# Editing a nanobody against an ATP-dependent DNA ligase family profile domain-containing protein

Target sequence: MARKPTARSEFVMFDVVYEDGSQRSNRKVDADLLGGLDGDEPARAAIMEQDRAISEKSGLPPLNIKTIKRSGK

Starting nanobody, numbered sequentially along the chain: QVQLQESGGGLVQAGGSLRLSCAASGSISSIYAIGWYRQAPGKEREFVAAIINGVTTRYRDSVKGRFTISRDNAKNTVYLQMNSLKPEDTAVYYCAAFAQRGDEPEDYWGQGTQVTVSS

Folding the sequences together gives this model.
Amino acid sequence: MARKPTARSEFVMFDVVYEDGSQRSNRKVDADLLGGLDGDEPARAAIMEQDRAISEKSGLPPLNIKTIKRSGK
Amino acid sequence: QVQLQESGGGLVQAGGSLRLSCAASGSISSIYAIGWYRQAPGKEREFVAAIINGVTTRYRDSVKGRFTISRDNAKNTVYLQMNSLKPEDTAVYYCAAFAQRGDEPEDYWGQGTQVTVSS
Repeated sequence: MARKPTARSEFVMFDVVYEDGSQRSNRKVDADLLGGLDGDEPARAAIMEQDRAISEKSGLPPLNIKTIKRSGK
Repeated sequence: QVQLQESGGGLVQAGGSLRLSCAASGSISSIYAIGWYRQAPGKEREFVAAIINGVTTRYRDSVKGRFTISRDNAKNTVYLQMNSLKPEDTAVYYCAAFAQRGDEPEDYWGQGTQVTVSS
């Protein structure tokens, strides 16, 4: 199945609490990853991958995610 | 688009102190981490200190207790206070910012400031 190229994607926003108590709000997750049988579970993996990519560029170890939830709950 | 401008480098005797500044401008709300890296001639660039998520600090082990990273939010400026300097701290110091735009990470770098510690 070929993926359609997209010049623009819809996003769902998530708030993240990390194990060290720090937080980031409004993390963007591509809406195409959500809405399947697993609900929002793919959002954690997507955010972890975003953090891993920054970790590779920065050389800083990634922070461990404690919780996520949709922004605006 | 984040712009970084470093200042504060120079020549200092061992045991001395310097304070580096990094002024950030542009799309600074997207910054996940900002900090300092250094590179000595013939060596790979190495991490020194960073602020993550605006509040969490990290340090290279060899500088803990001697260097302190801090931020002045009103001036969008990050500082590196370097105390008890040693000749091994001699390097070009770069300010770097790491941002998340969509699902692609971006990195931004200053031009560097020379720190030279004489024995």

All structures and binding effects described here are computed predictions, not measurements.

## Round 1

Problem: In the starting binder, Tyr32 rests on target Arg24 and Ile54, Phe98 on target Lys57 and Ser58, Gln100 on target Gln50 and Ile54, and Pro105 on target Ala53, Ile54 and Lys57. Does combining Tyr32Ile, Phe98Trp, Gln100Phe and Pro105Glu enhance binding?

Solution: No, it reduces predicted binding, and the starting design stays. The variant cannot be placed reliably on the target, so its contacts offer no explanation.

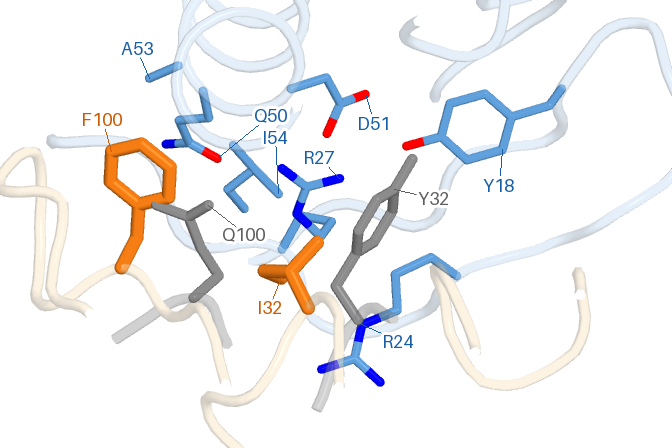
Tyr32Ile and Gln100Phe near target Arg24, Gln50 and Ile54, with old side chains gray, new ones orange and target residues blue. Dashes in these pictures mark polar contacts in a single prediction; a bond that most other predictions lack is treated as absent in the text.

## Round 2

Problem: Binder Pro105 lies against a target helix, while Arg58, Asp103 and Glu106 only graze the target. How would a binder carrying Arg58Lys, Asp103Gly, Pro105Val and Glu106Tyr fare?

Solution: It is predicted to be on par with the start, which is retained. Val105 covers target Ala53, Ile54 and Lys57 as proline did, and the other positions remain peripheral, probably explaining why little changes.

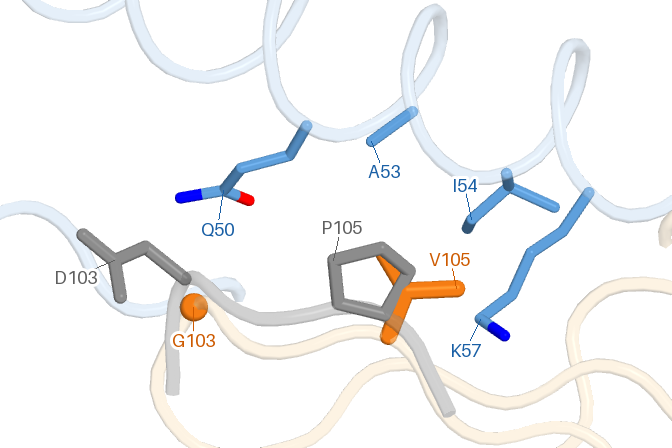
Pro105Val and Asp103Gly beside target Gln50, Ala53, Ile54 and Lys57.

## Round 3

Problem: Ala33, in the binder's CDR1 loop, scarcely reaches target Leu60. What does Ala33Leu do to binding?

Solution: It greatly strengthens predicted binding and is carried forward. Leu33 nestles against target Ser58 and Leu60, although binder Ala50 and Ile52 lose their packing on that leucine. The larger nonpolar side chain probably fills space that alanine leaves empty.

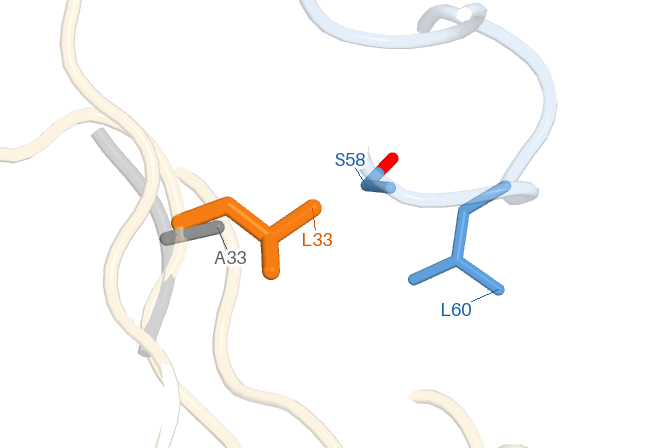
Ala33Leu beside target Ser58 and Leu60.

## Round 4

Problem: Binder Ser29 brushes target Arg24, Tyr32 meets target Arg24 and Ile54, Ile52 meets target Leu63, and Val55 meets target Ser22. Does a variant with Ser29Ala, Tyr32Glu, Ile52Val and Val55Tyr lose or gain affinity?

Solution: Neither, by prediction, so the edits are dropped. Val52 and Tyr55 keep the same partners, and the Ala29 backbone hydrogen-bonds to target Arg24. Glu32 forms a salt bridge with target Arg27 but sits near the negative target Asp51, so attraction and repulsion may cancel.

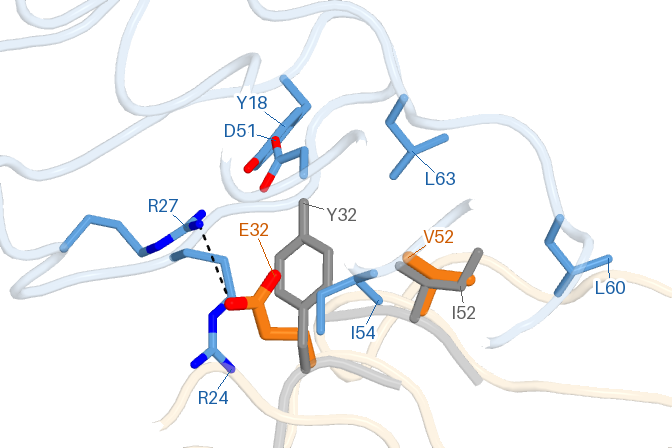
Tyr32Glu and Ile52Val with target Arg24, Arg27, Asp51 and Leu63.

## Round 5

Problem: In the binder's CDR2, Asn53 and Thr56 hydrogen-bond to target Ser22 and Asp20, respectively. Pro105 sits on the target helix, and Glu106 skims it. True or false: Asn53Thr, Thr56Tyr, Pro105Val and Glu106Tyr together would favor binding.

Solution: False; predicted binding is far worse, and the set is discarded. No dependable pose emerges. Because the last two edits were tolerated in round 2, suspicion falls on the CDR2 pair.

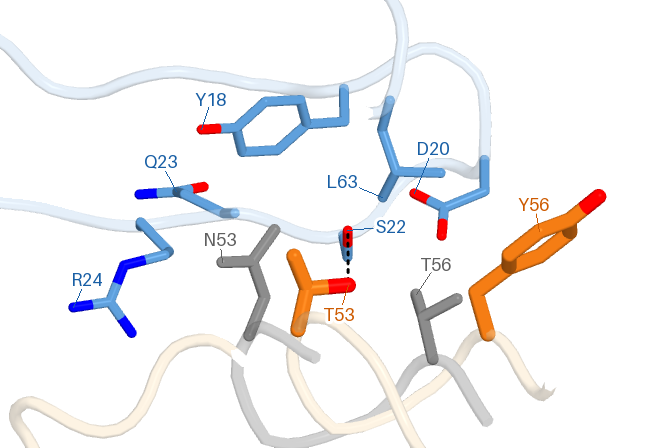
Asn53Thr and Thr56Tyr near target Asp20, Ser22 and Leu63.

## Round 6

Problem: Binder Ser30 grazes target Arg24, Thr56 contacts target Asp20 and Leu63, Phe98 covers target Ile54, Lys57 and Ser58, and Asp107 forms a salt bridge with that lysine. Are Ser30Asn, Thr56Ser, Phe98Leu and Asp107Asn tolerated together?

Solution: No, predicted affinity falls sharply, and none is kept. Leu98 retains its partners and Ser56 its hydrogen bond, but Ser56 leaves target Leu63 and Asn107 cannot form the salt bridge. Binder Ile31, Leu33 and Gln100 also lose contacts, so several losses may add up.

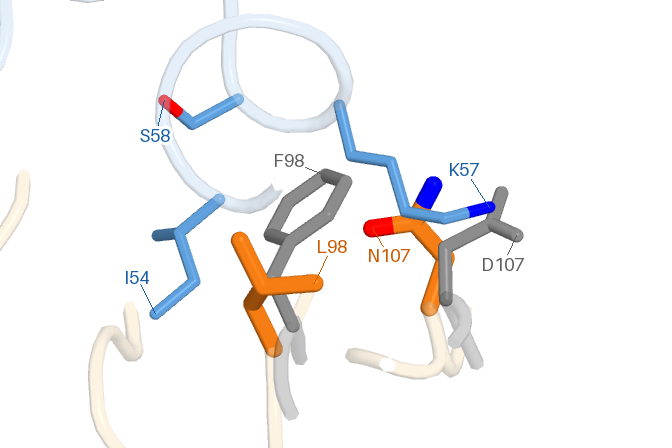
Phe98Leu and Asp107Asn beside target Ile54, Lys57 and Ser58.

## Round 7

Problem: Binder Asn53 and Thr56 hydrogen-bond to target Ser22 and Asp20, while Gln100 and Pro105 lean on the target helix. Does combining Asn53Ser, Thr56Tyr, Gln100Leu and Pro105Ile enhance binding?

Solution: No, it greatly reduces predicted binding, leaving the best design so far unchanged. The pose is too uncertain to interpret, though round 5 altered the same CDR2 positions with a similar result.

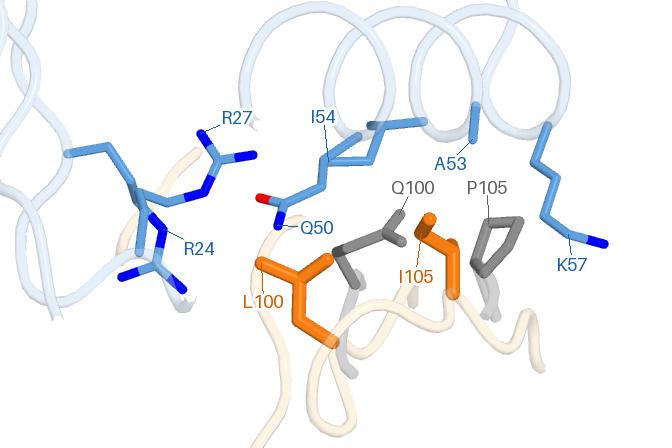
Pro105Ile and Gln100Leu near target Gln50, Ala53, Ile54 and Lys57.

## Round 8

Problem: Gly102, in the binder's CDR3, hardly contacts target Gln50. Were the binder to carry Gly102Asp, how would it fare?

Solution: It is expected to roughly match the best design so far and is not adopted. Asp102 gains a salt bridge with target Lys28, but the cost of displacing water from both charges may offset the attraction.

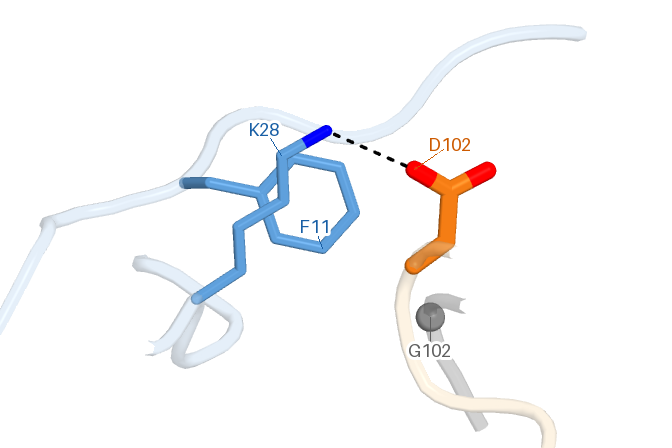
Gly102Asp with target Phe11 and Lys28.

## Round 9

Problem: Binder Asn53 lies against target Tyr18, Ser22 and Arg24, hydrogen-bonding to the serine. What does Asn53Ile do to binding?

Solution: It weakens predicted binding, so Asn53 stays. Ile53 keeps those neighbors and adds target Leu63, but bonds to the serine only through its backbone. Binder Tyr32 also shifts its contacts. Extra nonpolar packing apparently cannot replace asparagine's side-chain hydrogen bond.

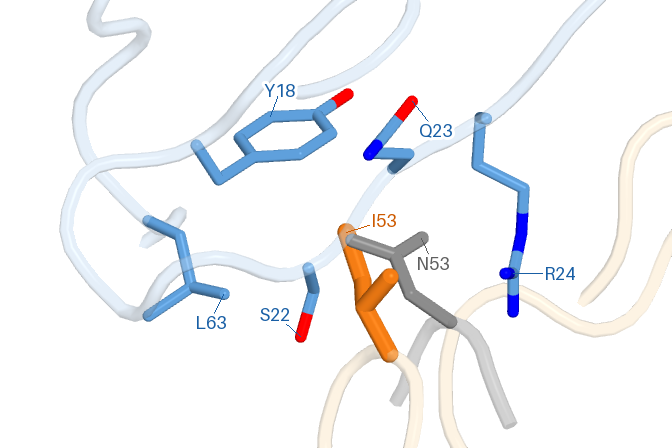
Asn53Ile among target Tyr18, Ser22, Arg24 and Leu63.

## Round 10

Problem: The ring of binder Phe98 lies over target Ile54, Lys57 and Ser58. Does the Phe98Arg variant lose or gain affinity?

Solution: It loses a great deal of predicted affinity, and Phe98 remains. No trustworthy pose results, but arginine plausibly sacrifices nonpolar packing while bringing positive charge near target Lys57.

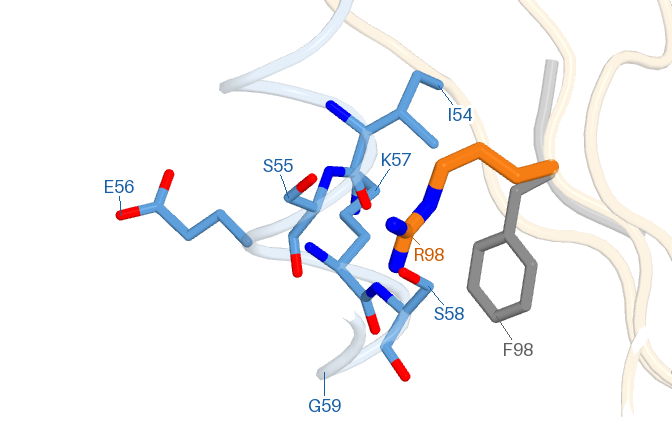
Phe98Arg, laid onto the earlier design's pose, near target Ile54, Lys57 and Ser58.

## Round 11

Problem: Binder Leu33 touches target Ser58 and Leu60. True or false: Leu33Asn would favor binding.

Solution: False; it is predicted to disfavor binding, and Leu33 is kept. Asn33 makes only glancing contact with target Ile54 and Ser58. Asparagine is close to leucine in size, suggesting that nonpolar character matters here.

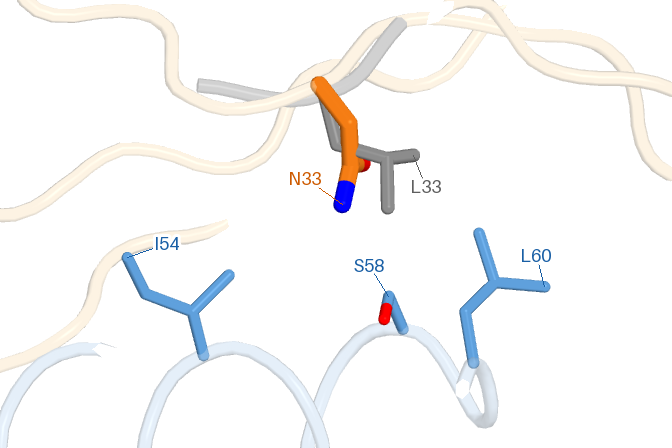
Leu33Asn with target Ile54, Ser58 and Leu60.

## Round 12

Problem: Binder Asp107 presses against target Lys57 and pairs with its charge. Is Asp107Glu tolerated without loss of affinity?

Solution: Yes, predicted affinity is essentially unchanged, though Asp107 stays. Glu107 preserves the salt bridge, while binder Gln100 trades packing on target Gln50 for hydrogen bonds to target Arg27 and Asp51. Charge seems to matter more than length at position 107.

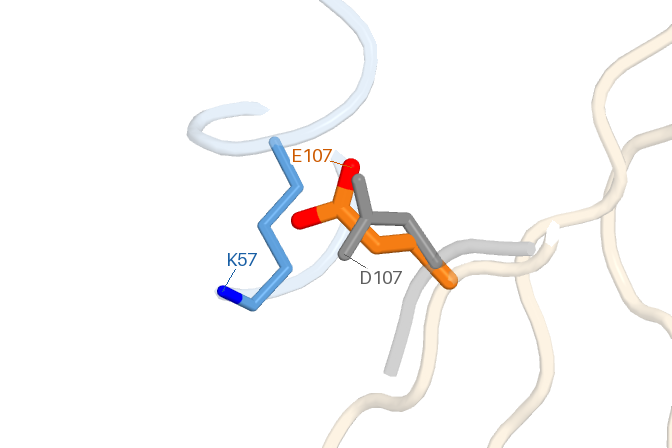
Asp107Glu beside target Lys57.

## Round 13

Problem: Starting again from binder Asp107 paired with target Lys57, does Asp107Tyr enhance binding?

Solution: No, it reduces predicted binding and is dropped. Tyr107 still touches the lysine but forms no salt bridge, and binder Pro105 loses its packing there. Alongside round 12, this suggests a preference for negative charge.

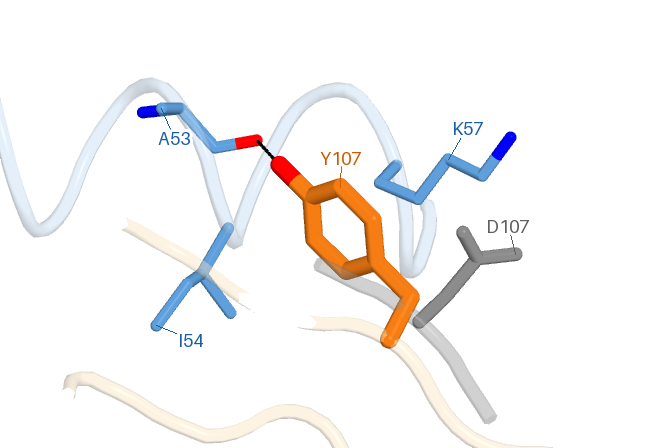
Asp107Tyr near target Ala53, Ile54 and Lys57.

## Round 14

Problem: Binder Ser30, Gly102 and Glu106 merely brush target Arg24, Gln50 and Lys57, respectively, and Asp103 has no lasting partner. How would the binder fare with Ser30Trp, Gly102Asp, Asp103Gly and Glu106Tyr?

Solution: It is predicted to fare better, and all four edits carry forward. The Trp30 backbone hydrogen-bonds to target Arg24, and Asp102 rests on target Phe11 while pairing with target Lys28. Gly103 and Tyr106 make only faint contact, and binder Gln100 swaps target Gln50 for a hydrogen bond to target Asp51. Gly102Asp alone was neutral, so the gain seems to need at least one of the other edits.

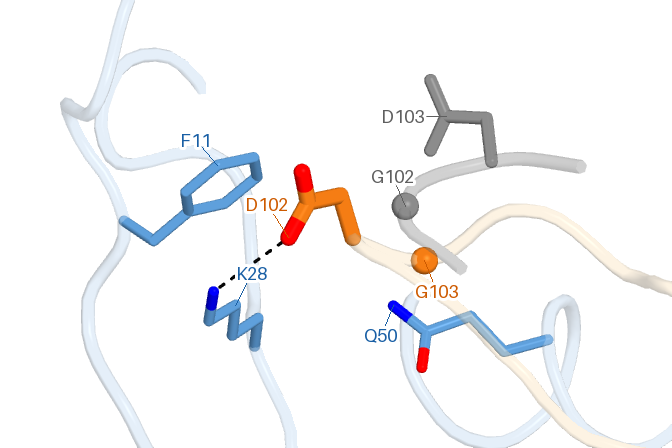
Gly102Asp and Asp103Gly with target Phe11, Lys28 and Gln50.

## Round 15

Problem: Binder Thr56 bonds to target Asp20, Ala99 skims target Ile54, Gln100 contacts target Asp51 and Ile54, and Pro105 meets target Ala53 and Lys57. What do Thr56Tyr, Ala99Glu, Gln100Leu and Pro105Val together do to binding?

Solution: They severely weaken predicted binding and are discarded. Tyr56 settles on target Leu63, Leu100 and Val105 lie along the target helix, and Glu99 finds no stable partner. The hydrogen bonds to both target aspartates vanish, and binder Ile52 and Asn53 lose packing, any of which may contribute.

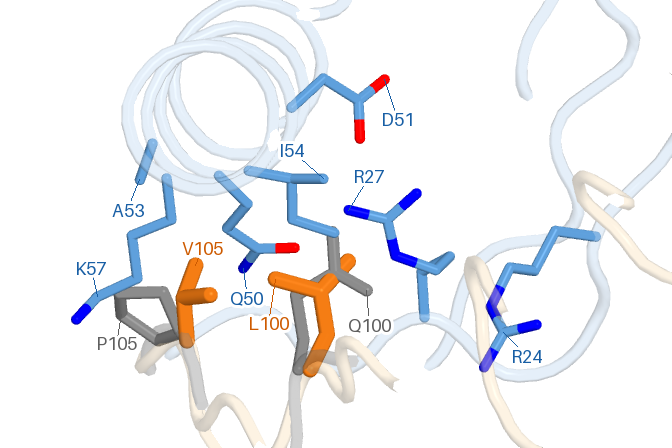
Gln100Leu and Pro105Val near target Gln50, Asp51, Ile54 and Lys57.

## Round 16

Problem: Binder Tyr32 touches target Arg24, Asp51 and Ile54, Thr56 bonds to target Asp20, Pro105 rests on the target helix, and Tyr106 grazes it. With Tyr32Met, Thr56Tyr, Pro105Met and Tyr106Gln, is affinity lost or gained?

Solution: Much predicted affinity is lost, so the best design so far stands. The binder docks differently, with Met32 on target Gln50, Tyr56 on target Arg24 and Met105 on target Glu49 and Ala53. The original arrangement may not accommodate these side chains together.

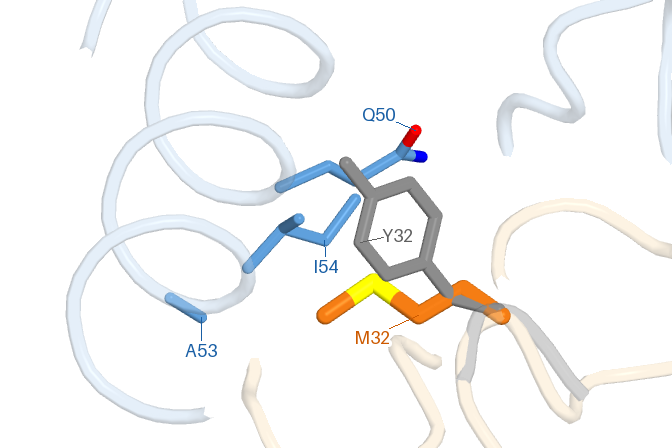
Tyr32Met near target Gln50, Ala53 and Ile54, with the old binder laid onto the new pose.

## Round 17

Problem: Binder Gln100 hydrogen-bonds to target Asp51 and leans on target Ile54. True or false: Gln100Trp would favor binding.

Solution: True, by prediction, and the edit is kept. Trp100 spreads across target Arg27, Gln50, Asp51 and Ile54 and hydrogen-bonds to the backbone of target Gln50. Some CDR1 and CDR2 contacts also rearrange. The indole ring probably suits this partly polar patch by combining a broad surface with a hydrogen-bond donor.

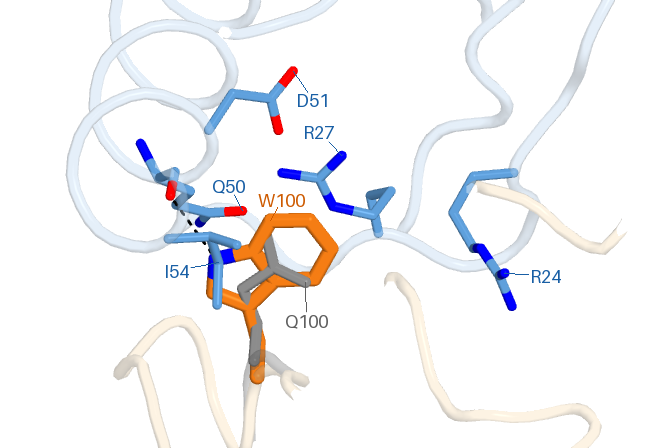
Gln100Trp with target Arg27, Gln50, Asp51 and Ile54.

## Round 18

Problem: Binder Leu33 now rests on target Leu60. Is Leu33Val tolerated without loss of affinity?

Solution: Yes, predicted affinity holds about steady, though Leu33 is retained. Val33 only just reaches target Ile54 and Leu60, but binder Ile52 gains contact with that leucine, perhaps compensating for the shorter side chain.

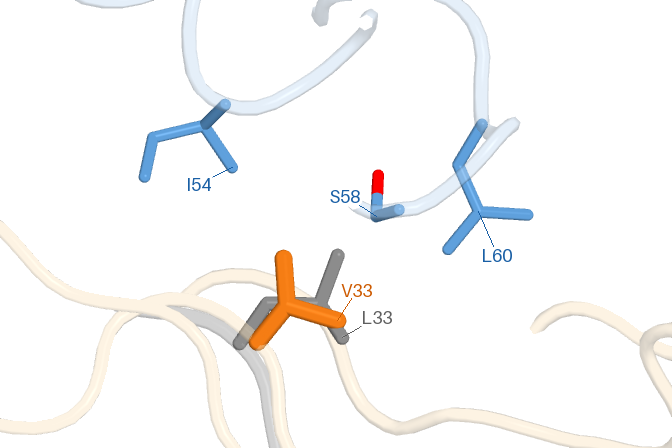
Leu33Val beside target Ile54, Ser58 and Leu60.

## Round 19

Problem: Binder Leu33 meets target Leu60, Thr56 bonds to target Asp20, Ala99 brushes target Ile54, and Asp102 engages target Phe11 and Lys28. Does combining Leu33Ile, Thr56Val, Ala99Leu and Asp102Arg enhance binding?

Solution: No, predicted binding drops steeply, and the set is rejected. Ile33 shifts to target Ser58, and Leu99 stays marginal. Val56 touches target Asp20 but has no hydroxyl to bond with it, while Arg102 loses both partners, possibly repelled by target Lys28. The lost polar contacts are plausible causes, though neither is isolated.

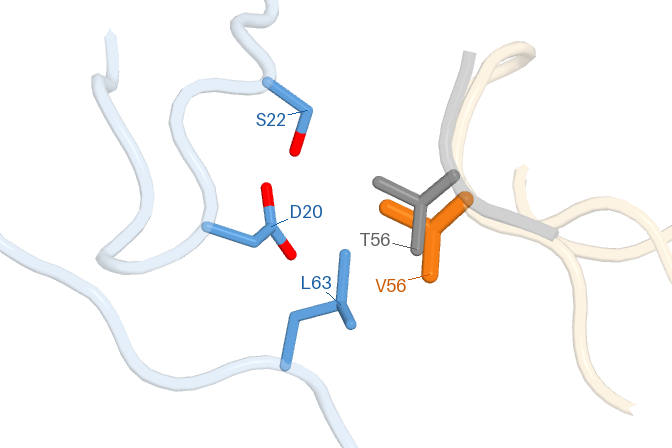
Thr56Val near target Asp20, Ser22 and Leu63.

## The best design and what the target wants

The overall best comes from round 17 and carries Ser30Trp, Ala33Leu, Gln100Trp, Gly102Asp, Asp103Gly and Glu106Tyr. Its interface is modelled with confidence, and it is predicted to bind far better than the start.

Final sequence: QVQLQESGGGLVQAGGSLRLSCAASGSISWIYLIGWYRQAPGKEREFVAAIINGVTTRYRDSVKGRFTISRDNAKNTVYLQMNSLKPEDTAVYYCAAFAWRDGEPYDYWGQGTQVTVSS

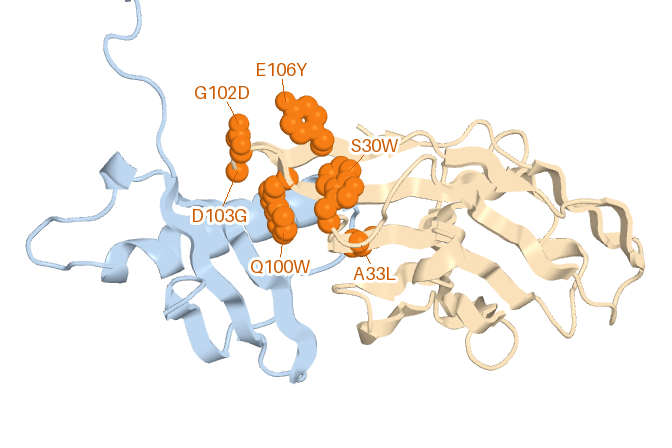
The whole final complex, with the target pale blue, the binder pale orange and side chains that differ from the start as orange spheres.

The predictions favor a binder that covers the target's helical face from Gln50 to Ser58 and the adjoining Leu60. Binder position 33 does best with a nonpolar side chain larger than alanine, such as leucine or valine, position 98 with phenylalanine, and position 100 with tryptophan. Binder Tyr32, Pro105 and the framework residues Tyr37 and Phe47 complete this surface.

Around it, the predictions favor matched polar partners: binder Asn53 for target Ser22, and aspartate or glutamate at 107 for target Lys57. Binder Asp102 complements target Lys28, although it brings no predicted gain alone. Binder Thr56, bonded to target Asp20, looks worth keeping, since every variant replacing it fares far worse, albeit always alongside other edits.

The changes the predictions argue against are polar asparagine at binder position 33, positively charged arginine at 98, and trading the hydrogen bond at 53 or the salt bridge at 107 for packing alone.